# Substitutions in a minibinder against XisI

Our target was the XisI protein from Saprospirales.

Target sequence: MDTLKKYQDAVVDLMEHYAATPFSNSPTVEKQVIADRERNRFQVIGFGWENEDKLVHSTFLHFEIKNGKVWVQQNWTEIPVATELMNRGVAKTDIVLGFVPEYARQDTEYAVA

Starting binder sequence: HKEKEKVLAFVEKRDDGNRQLYLIAKGKVINQIGTEEKVKEILRELKKNPDIELVIFADEPFEV

Here is the predicted structure of the unmutated complex.
Amino acid sequence: MDTLKKYQDAVVDLMEHYAATPFSNSPTVEKQVIADRERNRFQVIGFGWENEDKLVHSTFLHFEIKNGKVWVQQNWTEIPVATELMNRGVAKTDIVLGFVPEYARQDTEYAVA
Amino acid sequence: HKEKEKVLAFVEKRDDGNRQLYLIAKGKVINQIGTEEKVKEILRELKKNPDIELVIFADEPFEV
């Protein structure tokens, strides 16, 4: 099986699962899945007017795939994304917590790079 | 064994003024969202545990 395709599918499936549920307190803010499989850049953004005076435009999930590994660049949700990626067939040794400074990644028990 | 468990905490300020907390311990990542005070309460409780070495990273100055 093509590991890149498998990991892309895992990331996209997780993002689509997250996006399928509207924001509870701001249902007018849309969750938009942005997936670039050619460049391996994946985001879910929240975009929309929460009320007449407040536009929400924020990244909630950000993943990248680099050298066969899934990078978790941002998780502004309560989803345990590392666990969810592993449940979708991503090896723990192929997950990098990109929001962790490089010198500290060896302490996470995930991949350093 | 009496070695402390290292727990990494990453605190990010969200656009809505709440904090994103990532706790990383024993190969697991726990994510929580809360007010600044709620996040500080969580970290203070962890800090009291003598079996834990808590290391805190934040995108802005963050005192516990």

Every structure and binding effect you'll meet here came from computation, and none from measurement.

## Round 1: K28M

The K28M mutant was expected to bind the target much as the starting design did. The binder's Lys28, on strand 3, only grazed the target's Tyr110, and methionine did the same. With so little contact, the positive charge apparently mattered little. The starting design remained our incumbent, the best design so far.

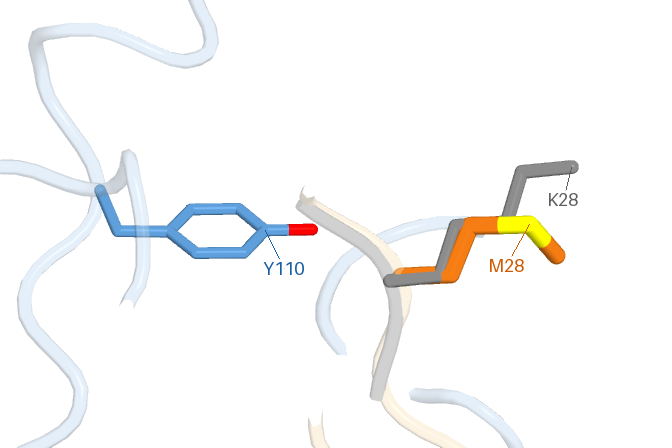
K28M beside the target's Tyr110, with the old side chain in gray, the new one in orange and the target residue in blue. The close-ups each come from a single predicted structure, whose polar contacts are dashed; the text follows the consensus of the predictions, so the two can differ.

## Round 2: R14Y and Y22W

With R14Y and Y22W engineered into this binder, the target was predicted to find it a looser partner. The binder's Arg14 had lain against the target's Trp76 and hydrogen-bonded to its backbone. The binder's Tyr22 had done likewise with the target's Asn75, while also touching Phe99. The variant could not be placed reliably, so I couldn't tell which ring caused the trouble. We kept neither.

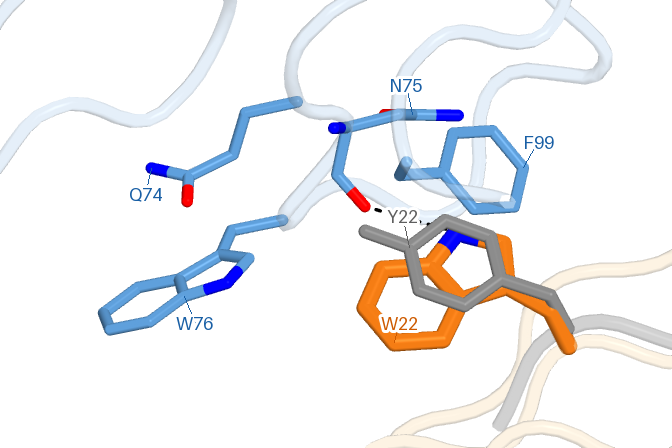
Y22W with the target's Gln74, Asn75, Trp76 and Phe99.

## Round 3: N31P

Our model suggested that N31P enhanced recognition of the target. On binder strand 3, Asn31 had hydrogen-bonded to the target's Asn75 and the backbone of Ile79, and rested on Glu78. Proline gave up those bonds and nestled against the target's Glu78, Ile79 and Pro80, while the binder's Ile24 lost touch with the target's Leu97.

Why might that trade pay? Exposed hydrogen bonds compete with water, so a rigid, nonpolar ring that fitted this loop may have been worth more. N31P joined the incumbent.

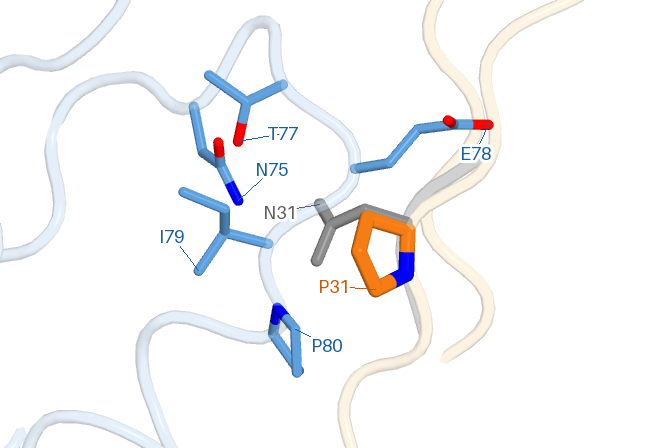
N31P with the target's Asn75, Thr77, Glu78, Ile79 and Pro80.

## Round 4: R14Y and Q32Y

R14Y with Q32Y, compared with the incumbent, was predicted to reduce affinity sharply. The binder's Arg14 had held the target's Trp76, whereas its Gln32 had merely brushed the target's Glu78. No trustworthy arrangement emerged for the variant. R14Y had now appeared in two losing pairs, which made it a suspect, but neither pair isolated it. Both substitutions were dropped.

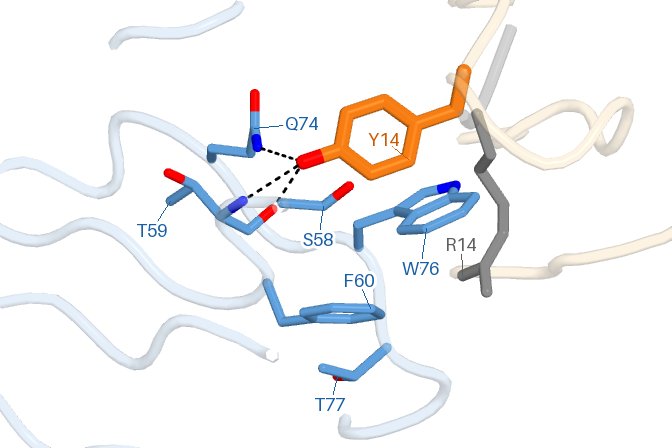
R14Y among target residues including Ser58, Phe60, Trp76 and Thr77.

## Round 5: F10V

With the incumbent as the baseline, F10V greatly raised the computed affinity. Phe10, on binder strand 1, had pressed against the target's Phe99, Val100 and Pro101. Valine reached only Phe99, and the binder's Ile24 regained the target's Leu97.

Notice that the side chain touching less did better. Perhaps the phenyl ring had crowded this target loop, or perhaps valine, a branched residue well suited to strands, steadied the binder. We carried F10V forward alongside N31P.

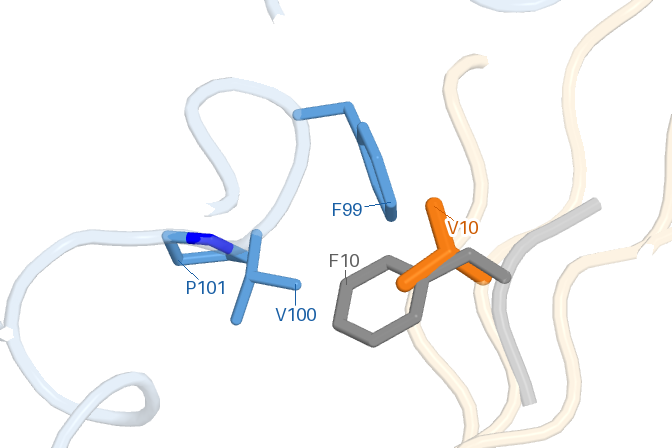
F10V with the target's Phe99, Val100 and Pro101.

## Round 6: R14K

My read on R14K, from the model, was that it probably made no real difference to affinity. The binder's new lysine lay against the target's Trp76 and hydrogen-bonded to its backbone, just as arginine had. Both offer a long, flexible stem with a positively charged donor at the tip, which likely explained the tie. The incumbent kept Arg14.

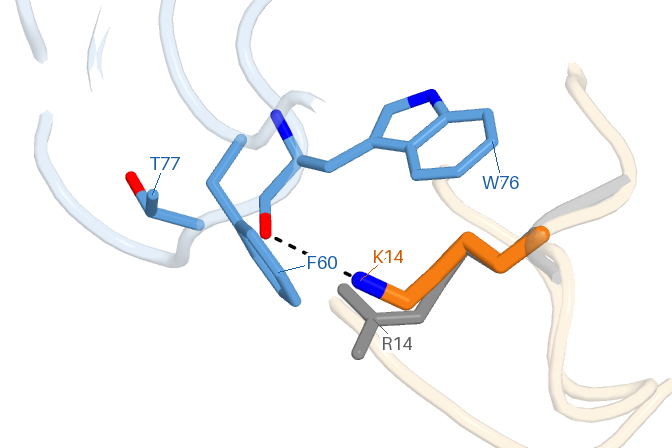
R14K with the target's Phe60, Trp76 and Thr77.

## Round 7: R14W and D15V

The mutant carrying R14W and D15V was expected to bind far less avidly than the incumbent. The binder's Trp14 leaned on the target's Phe60 and Trp76 but lacked arginine's bond to the backbone. Next door, the binder's Asp15 had hydrogen-bonded to the target's Ser58 and touched Trp76; valine only skimmed Ser58.

A new salt bridge from the binder's Asp16 to the target's Lys54 did not rescue matters. I suspected the lost hydrogen bonds, though I couldn't divide the blame. The pair was discarded.

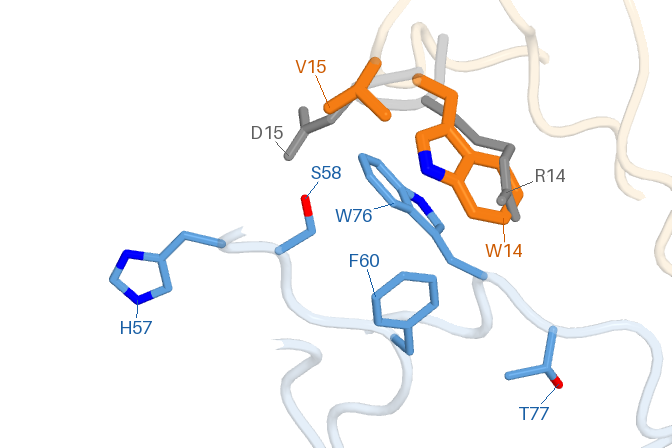
R14W and D15V with the target's His57, Ser58, Phe60, Trp76 and Thr77.

## Round 8: I33Q

Once I33Q was built into the binder, the target was predicted to find it a looser partner. Ile33, on binder strand 3, had sat against the target's Thr77 and Glu78. Glutamine stayed on Thr77, left Glu78 and hydrogen-bonded to the backbone of Trp76 and Thr77.

But look at its neighbors. The binder's Arg14 lost its bond to the target's Trp76, and the binder's Gln20 switched from the target's Thr77 backbone to that of Asn75. The newcomer seemed to compete for partners already taken, and we kept isoleucine.

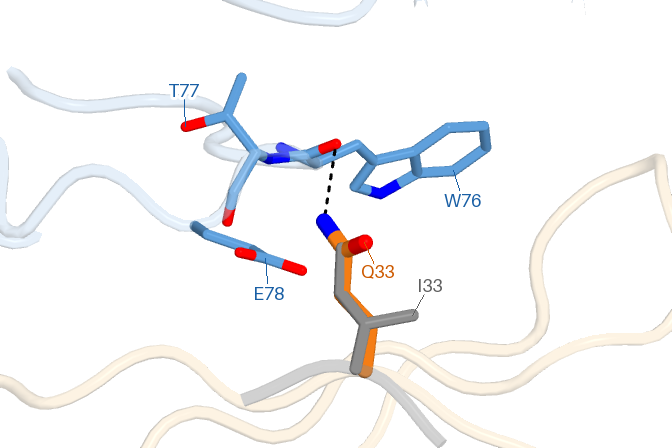
I33Q with the target's Trp76, Thr77 and Glu78.

## Round 9: Y22I

Our model suggested that Y22I left recognition of the target essentially unchanged. Isoleucine, on binder strand 2, kept tyrosine's contact with the target's Phe99 but neither bonded to nor rested on Asn75. Elsewhere, the binder's Ile24 and Val29 picked up the target's Phe99 and Ala82, respectively, while its Gly27 lost a backbone hydrogen bond to the target's Lys92. Gains and losses plausibly canceled, and tyrosine stayed.

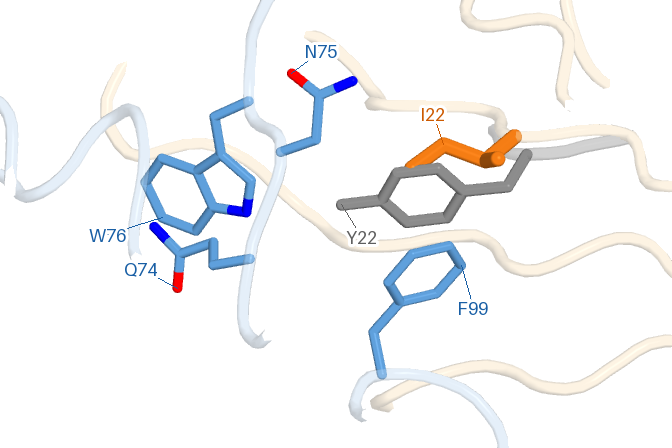
Y22I with the target's Gln74, Asn75, Trp76 and Phe99.

## Round 10: Q32N

Compared with the incumbent, Q32N was predicted to reduce affinity. The binder's Gln32 had made only glancing contact with the target's Glu78, and the shorter asparagine made no lasting contact at all. That hardly explained the loss, although asparagine's weaker preference for strands may have contributed. We retained glutamine.

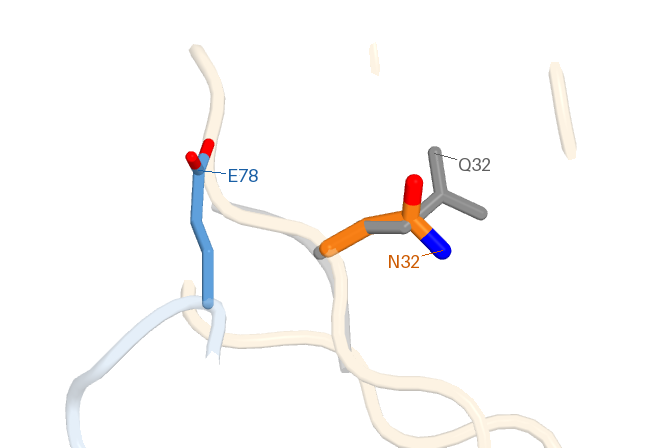
Q32N with the target's Glu78.

## Round 11: Q20I

Taking the incumbent as the baseline, Q20I lowered the modelled affinity. Gln20, on binder strand 2, had lain along the target's Asn75 and Trp76 and hydrogen-bonded to the backbone of Thr77. Isoleucine scarcely reached any of them, and the binder's Ile24 came away from the target's Leu97. This spot appeared to need glutamine's length and polar tip, so the incumbent stood.

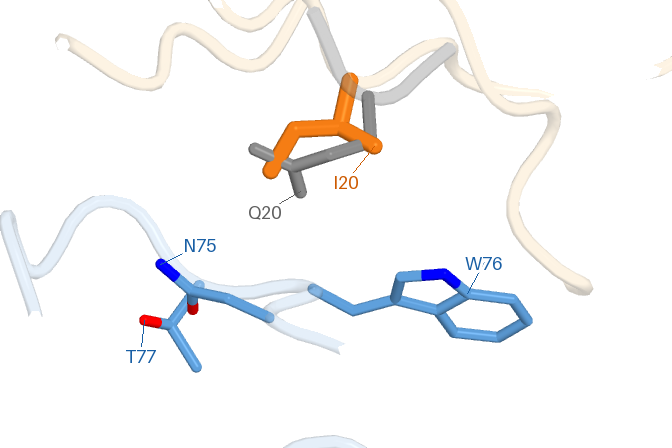
Q20I with the target's Asn75, Trp76 and Thr77.

## Round 12: L8N

I read the prediction for L8N as a probable loss in affinity. The binder's Leu8 had lightly brushed the target's Ala104, Asp107 and Thr108, and asparagine brushed only Asp107. Such faint contacts offered little explanation, though a polar residue may have supported binder strand 1 less well than leucine. The substitution was set aside.

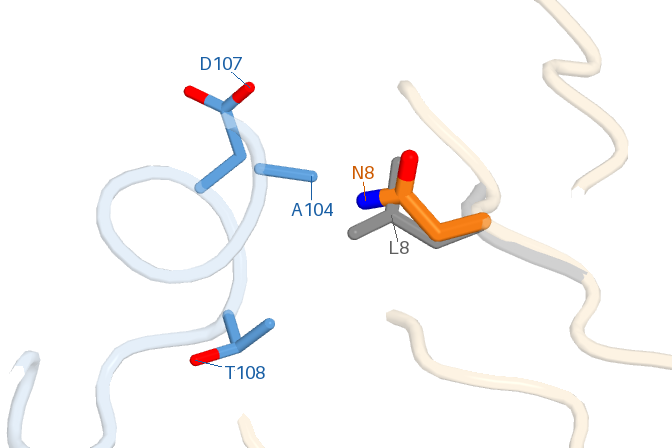
L8N with the target's Ala104, Asp107 and Thr108.

## Round 13: Y22T and I24W

The mutant with Y22T and I24W was expected to bind much less avidly than the incumbent. On binder strand 2, Tyr22 had engaged the target's Asn75 and Phe99, and Ile24 the target's Leu97 and Thr108. The model couldn't settle on a dependable complex. Threonine may have been too small or tryptophan too bulky, but those were guesses. Neither went forward.

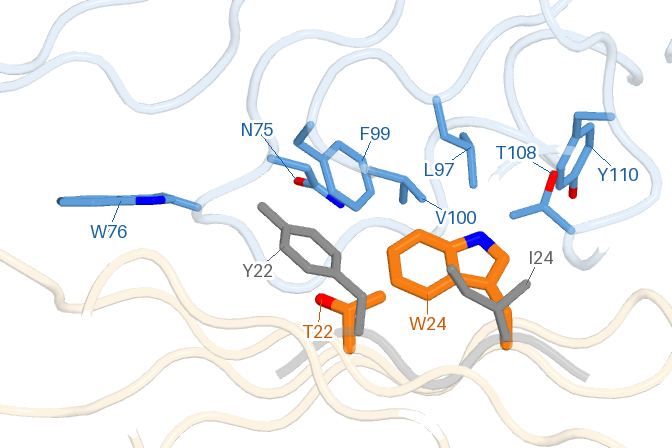
I24W and Y22T among target residues including Asn75, Leu97, Phe99 and Thr108.

## Round 14: E12Q

With E12Q engineered into the binder, the target was predicted to find it a practically unchanged partner. Glu12, on binder strand 1, had hydrogen-bonded to the target's Trp76, and glutamine preserved that bond. They have similar reach and both carry an accepting oxygen, so the negative charge seemed dispensable. Glutamate remained in the incumbent.

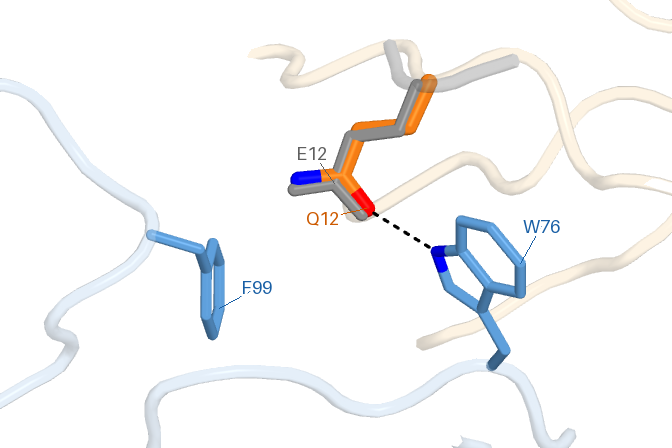
E12Q with the target's Trp76 and Phe99.

## Round 15: D15L

Our model suggested that D15L severely hindered recognition of the target. Leucine, in this binder loop, rested against the target's Ser58 and Trp76, but it could not make aspartate's hydrogen bond to Ser58. Here position 15 changed alone, and I inferred that nonpolar contact was a poor replacement for that small, charged acceptor. This also fitted round 7, where valine lost the same bond. We kept aspartate.

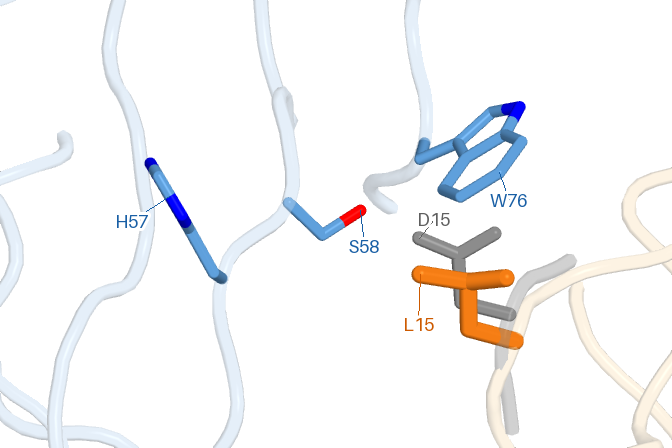
D15L with the target's His57, Ser58 and Trp76.

## Round 16: Y22L and K26Y

Y22L with K26Y, compared with the incumbent, was predicted to reduce affinity steeply. The binder's Tyr22 had contacted the target's Asn75 and Phe99, while its loop residue Lys26 had just grazed the target's Glu109. The variant's placement was too uncertain for contacts to explain anything. Isoleucine had been tolerated at position 22, but that didn't clear leucine, and both substitutions were rejected.

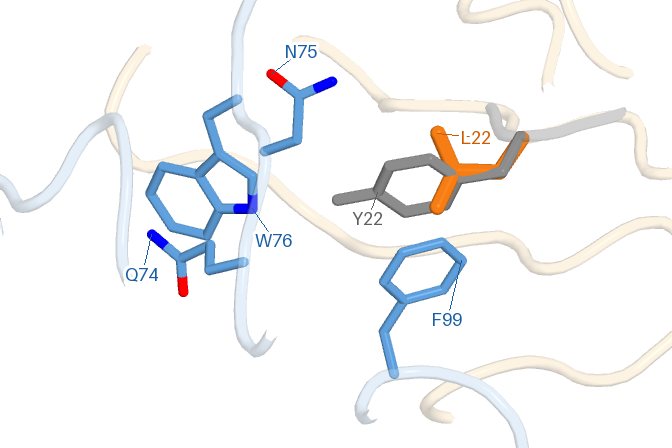
Y22L, laid onto the earlier design's pose, with the target's Gln74, Asn75, Trp76 and Phe99.

## Round 17: V29I and P31N

Against the incumbent's baseline, V29I with P31N lowered the computed affinity. At binder position 29, isoleucine touched the target's Leu97 and Tyr110 just as valine had. At binder position 31, asparagine traded proline's fit against the target's Glu78, Ile79 and Pro80 for hydrogen bonds to the backbone of Asn75 and Thr77.

The binder's Asp15 also slipped off the target's Trp76, and its Gln20 and Gly27 lost their respective bonds to the target's Thr77 and Lys92. Round 3 pointed toward the missing proline as the cause, though V29I was never tested alone. The incumbent held.

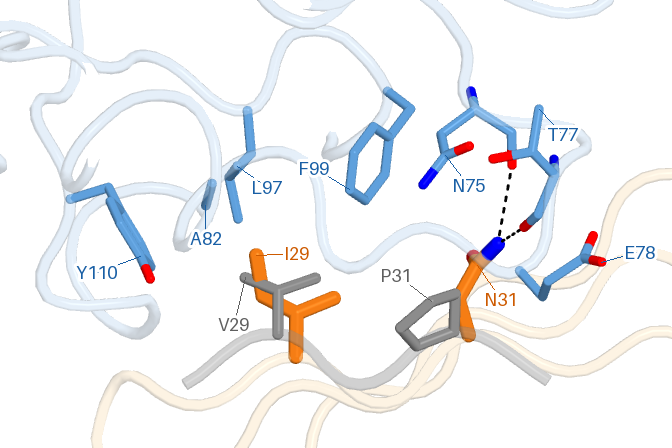
P31N and V29I among target residues including Asn75, Thr77, Glu78, Leu97 and Tyr110.

## Round 18: E12K

My read of the model on E12K was a probable loss in affinity. The binder's Glu12 had hydrogen-bonded to the target's Trp76, whereas lysine only skirted Trp76 and Phe99. Neutral glutamine had served about as well as glutamate, so the likely problem was that lysine's side chain cannot accept a hydrogen bond, perhaps compounded by its positive charge. We passed it over.

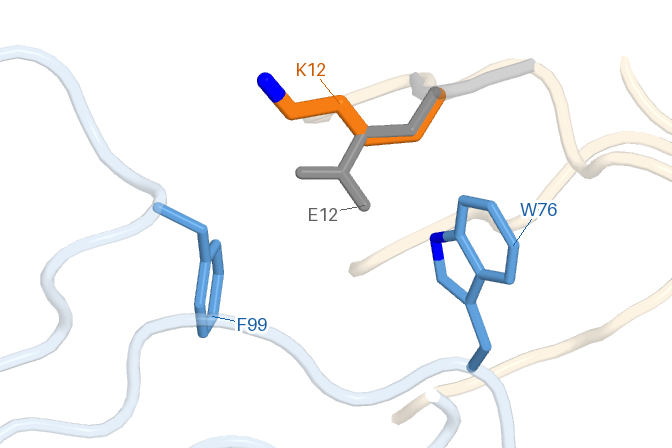
E12K with the target's Trp76 and Phe99.

## Round 19: Y22H and F57L

The mutant with Y22H and F57L was expected to bind the target more avidly than the incumbent. The binder's His22 reproduced tyrosine's interactions with a smaller ring, bonding to the target's Asn75 backbone and resting on Asn75 and Phe99. On binder strand 4, Phe57 had touched the target's Pro101, Tyr103 and Ala104, and leucine retained only Tyr103. The binder's Ile24 also lost the target's Leu97.

As in round 5, less bulk near the target's Pro101 may have eased the fit, but the contacts didn't establish that, and neither substitution could claim the credit alone. We adopted both.

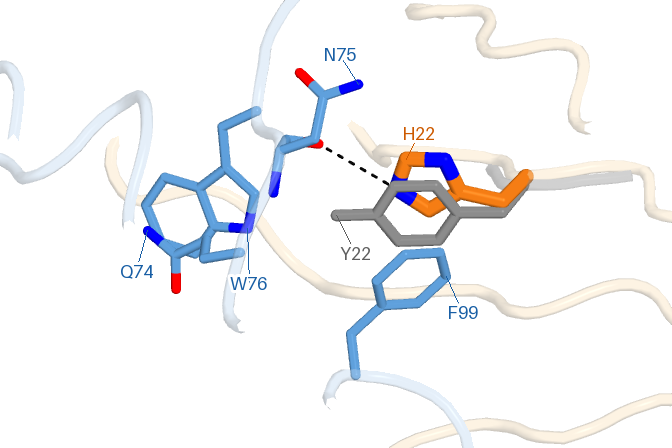
Y22H with the target's Gln74, Asn75, Trp76 and Phe99.

## F10V, Y22H, N31P and F57L together

The best design overall combined these substitutions, and it was predicted to bind far better than the start.

Final binder sequence: HKEKEKVLAVVEKRDDGNRQLHLIAKGKVIPQIGTEEKVKEILRELKKNPDIELVILADEPFEV

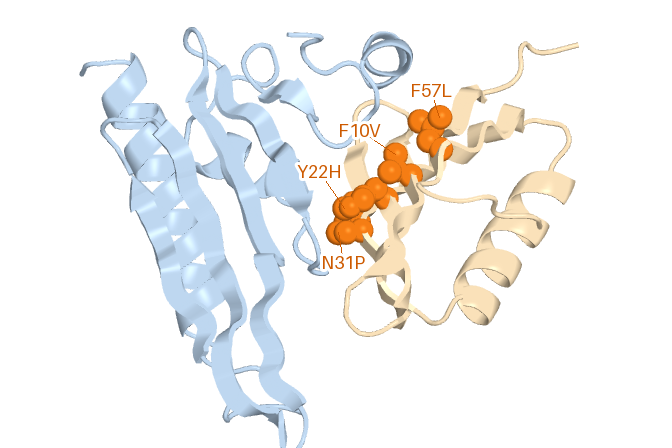
The whole final complex, with the target in pale blue, the binder in pale orange and the side chains that differ from the start as orange spheres.

So what did this target want from a binder? Around the target's Trp76, the predictions favored polar side chains with suitable reach. On the binder, that meant glutamate or glutamine at 12, arginine or lysine at 14, aspartate at 15 to meet the target's Ser58, and glutamine at 20 to reach the target's backbone.

Beside that polar cluster, they favored compact nonpolar residues: valine at binder position 10 against the target's Phe99, and proline at 31 and isoleucine at 33 along the target's loop from Thr77 to Pro80. Binder position 22 accepted tyrosine or isoleucine, both touching the target's Phe99, and histidine there was favored in company with leucine at 57. The final interface also included a salt bridge from the binder's Lys6 to the target's Asp107 and contacts from the binder's Ile24, Gly27 and Val29, though none of these positions was varied alone.

The predictions argued against nonpolar replacements at binder positions 15 and 20, lysine at 12, a competing amide at 33, and asparagine at 8, 31 or 32. Aromatic residues at 14, 24 and 26 deserved caution, although they appeared only in paired substitutions. Above all, the predictions favored preserving the hydrogen bonds around the target's Trp76 and Ser58 while keeping the neighboring side chains modest in size.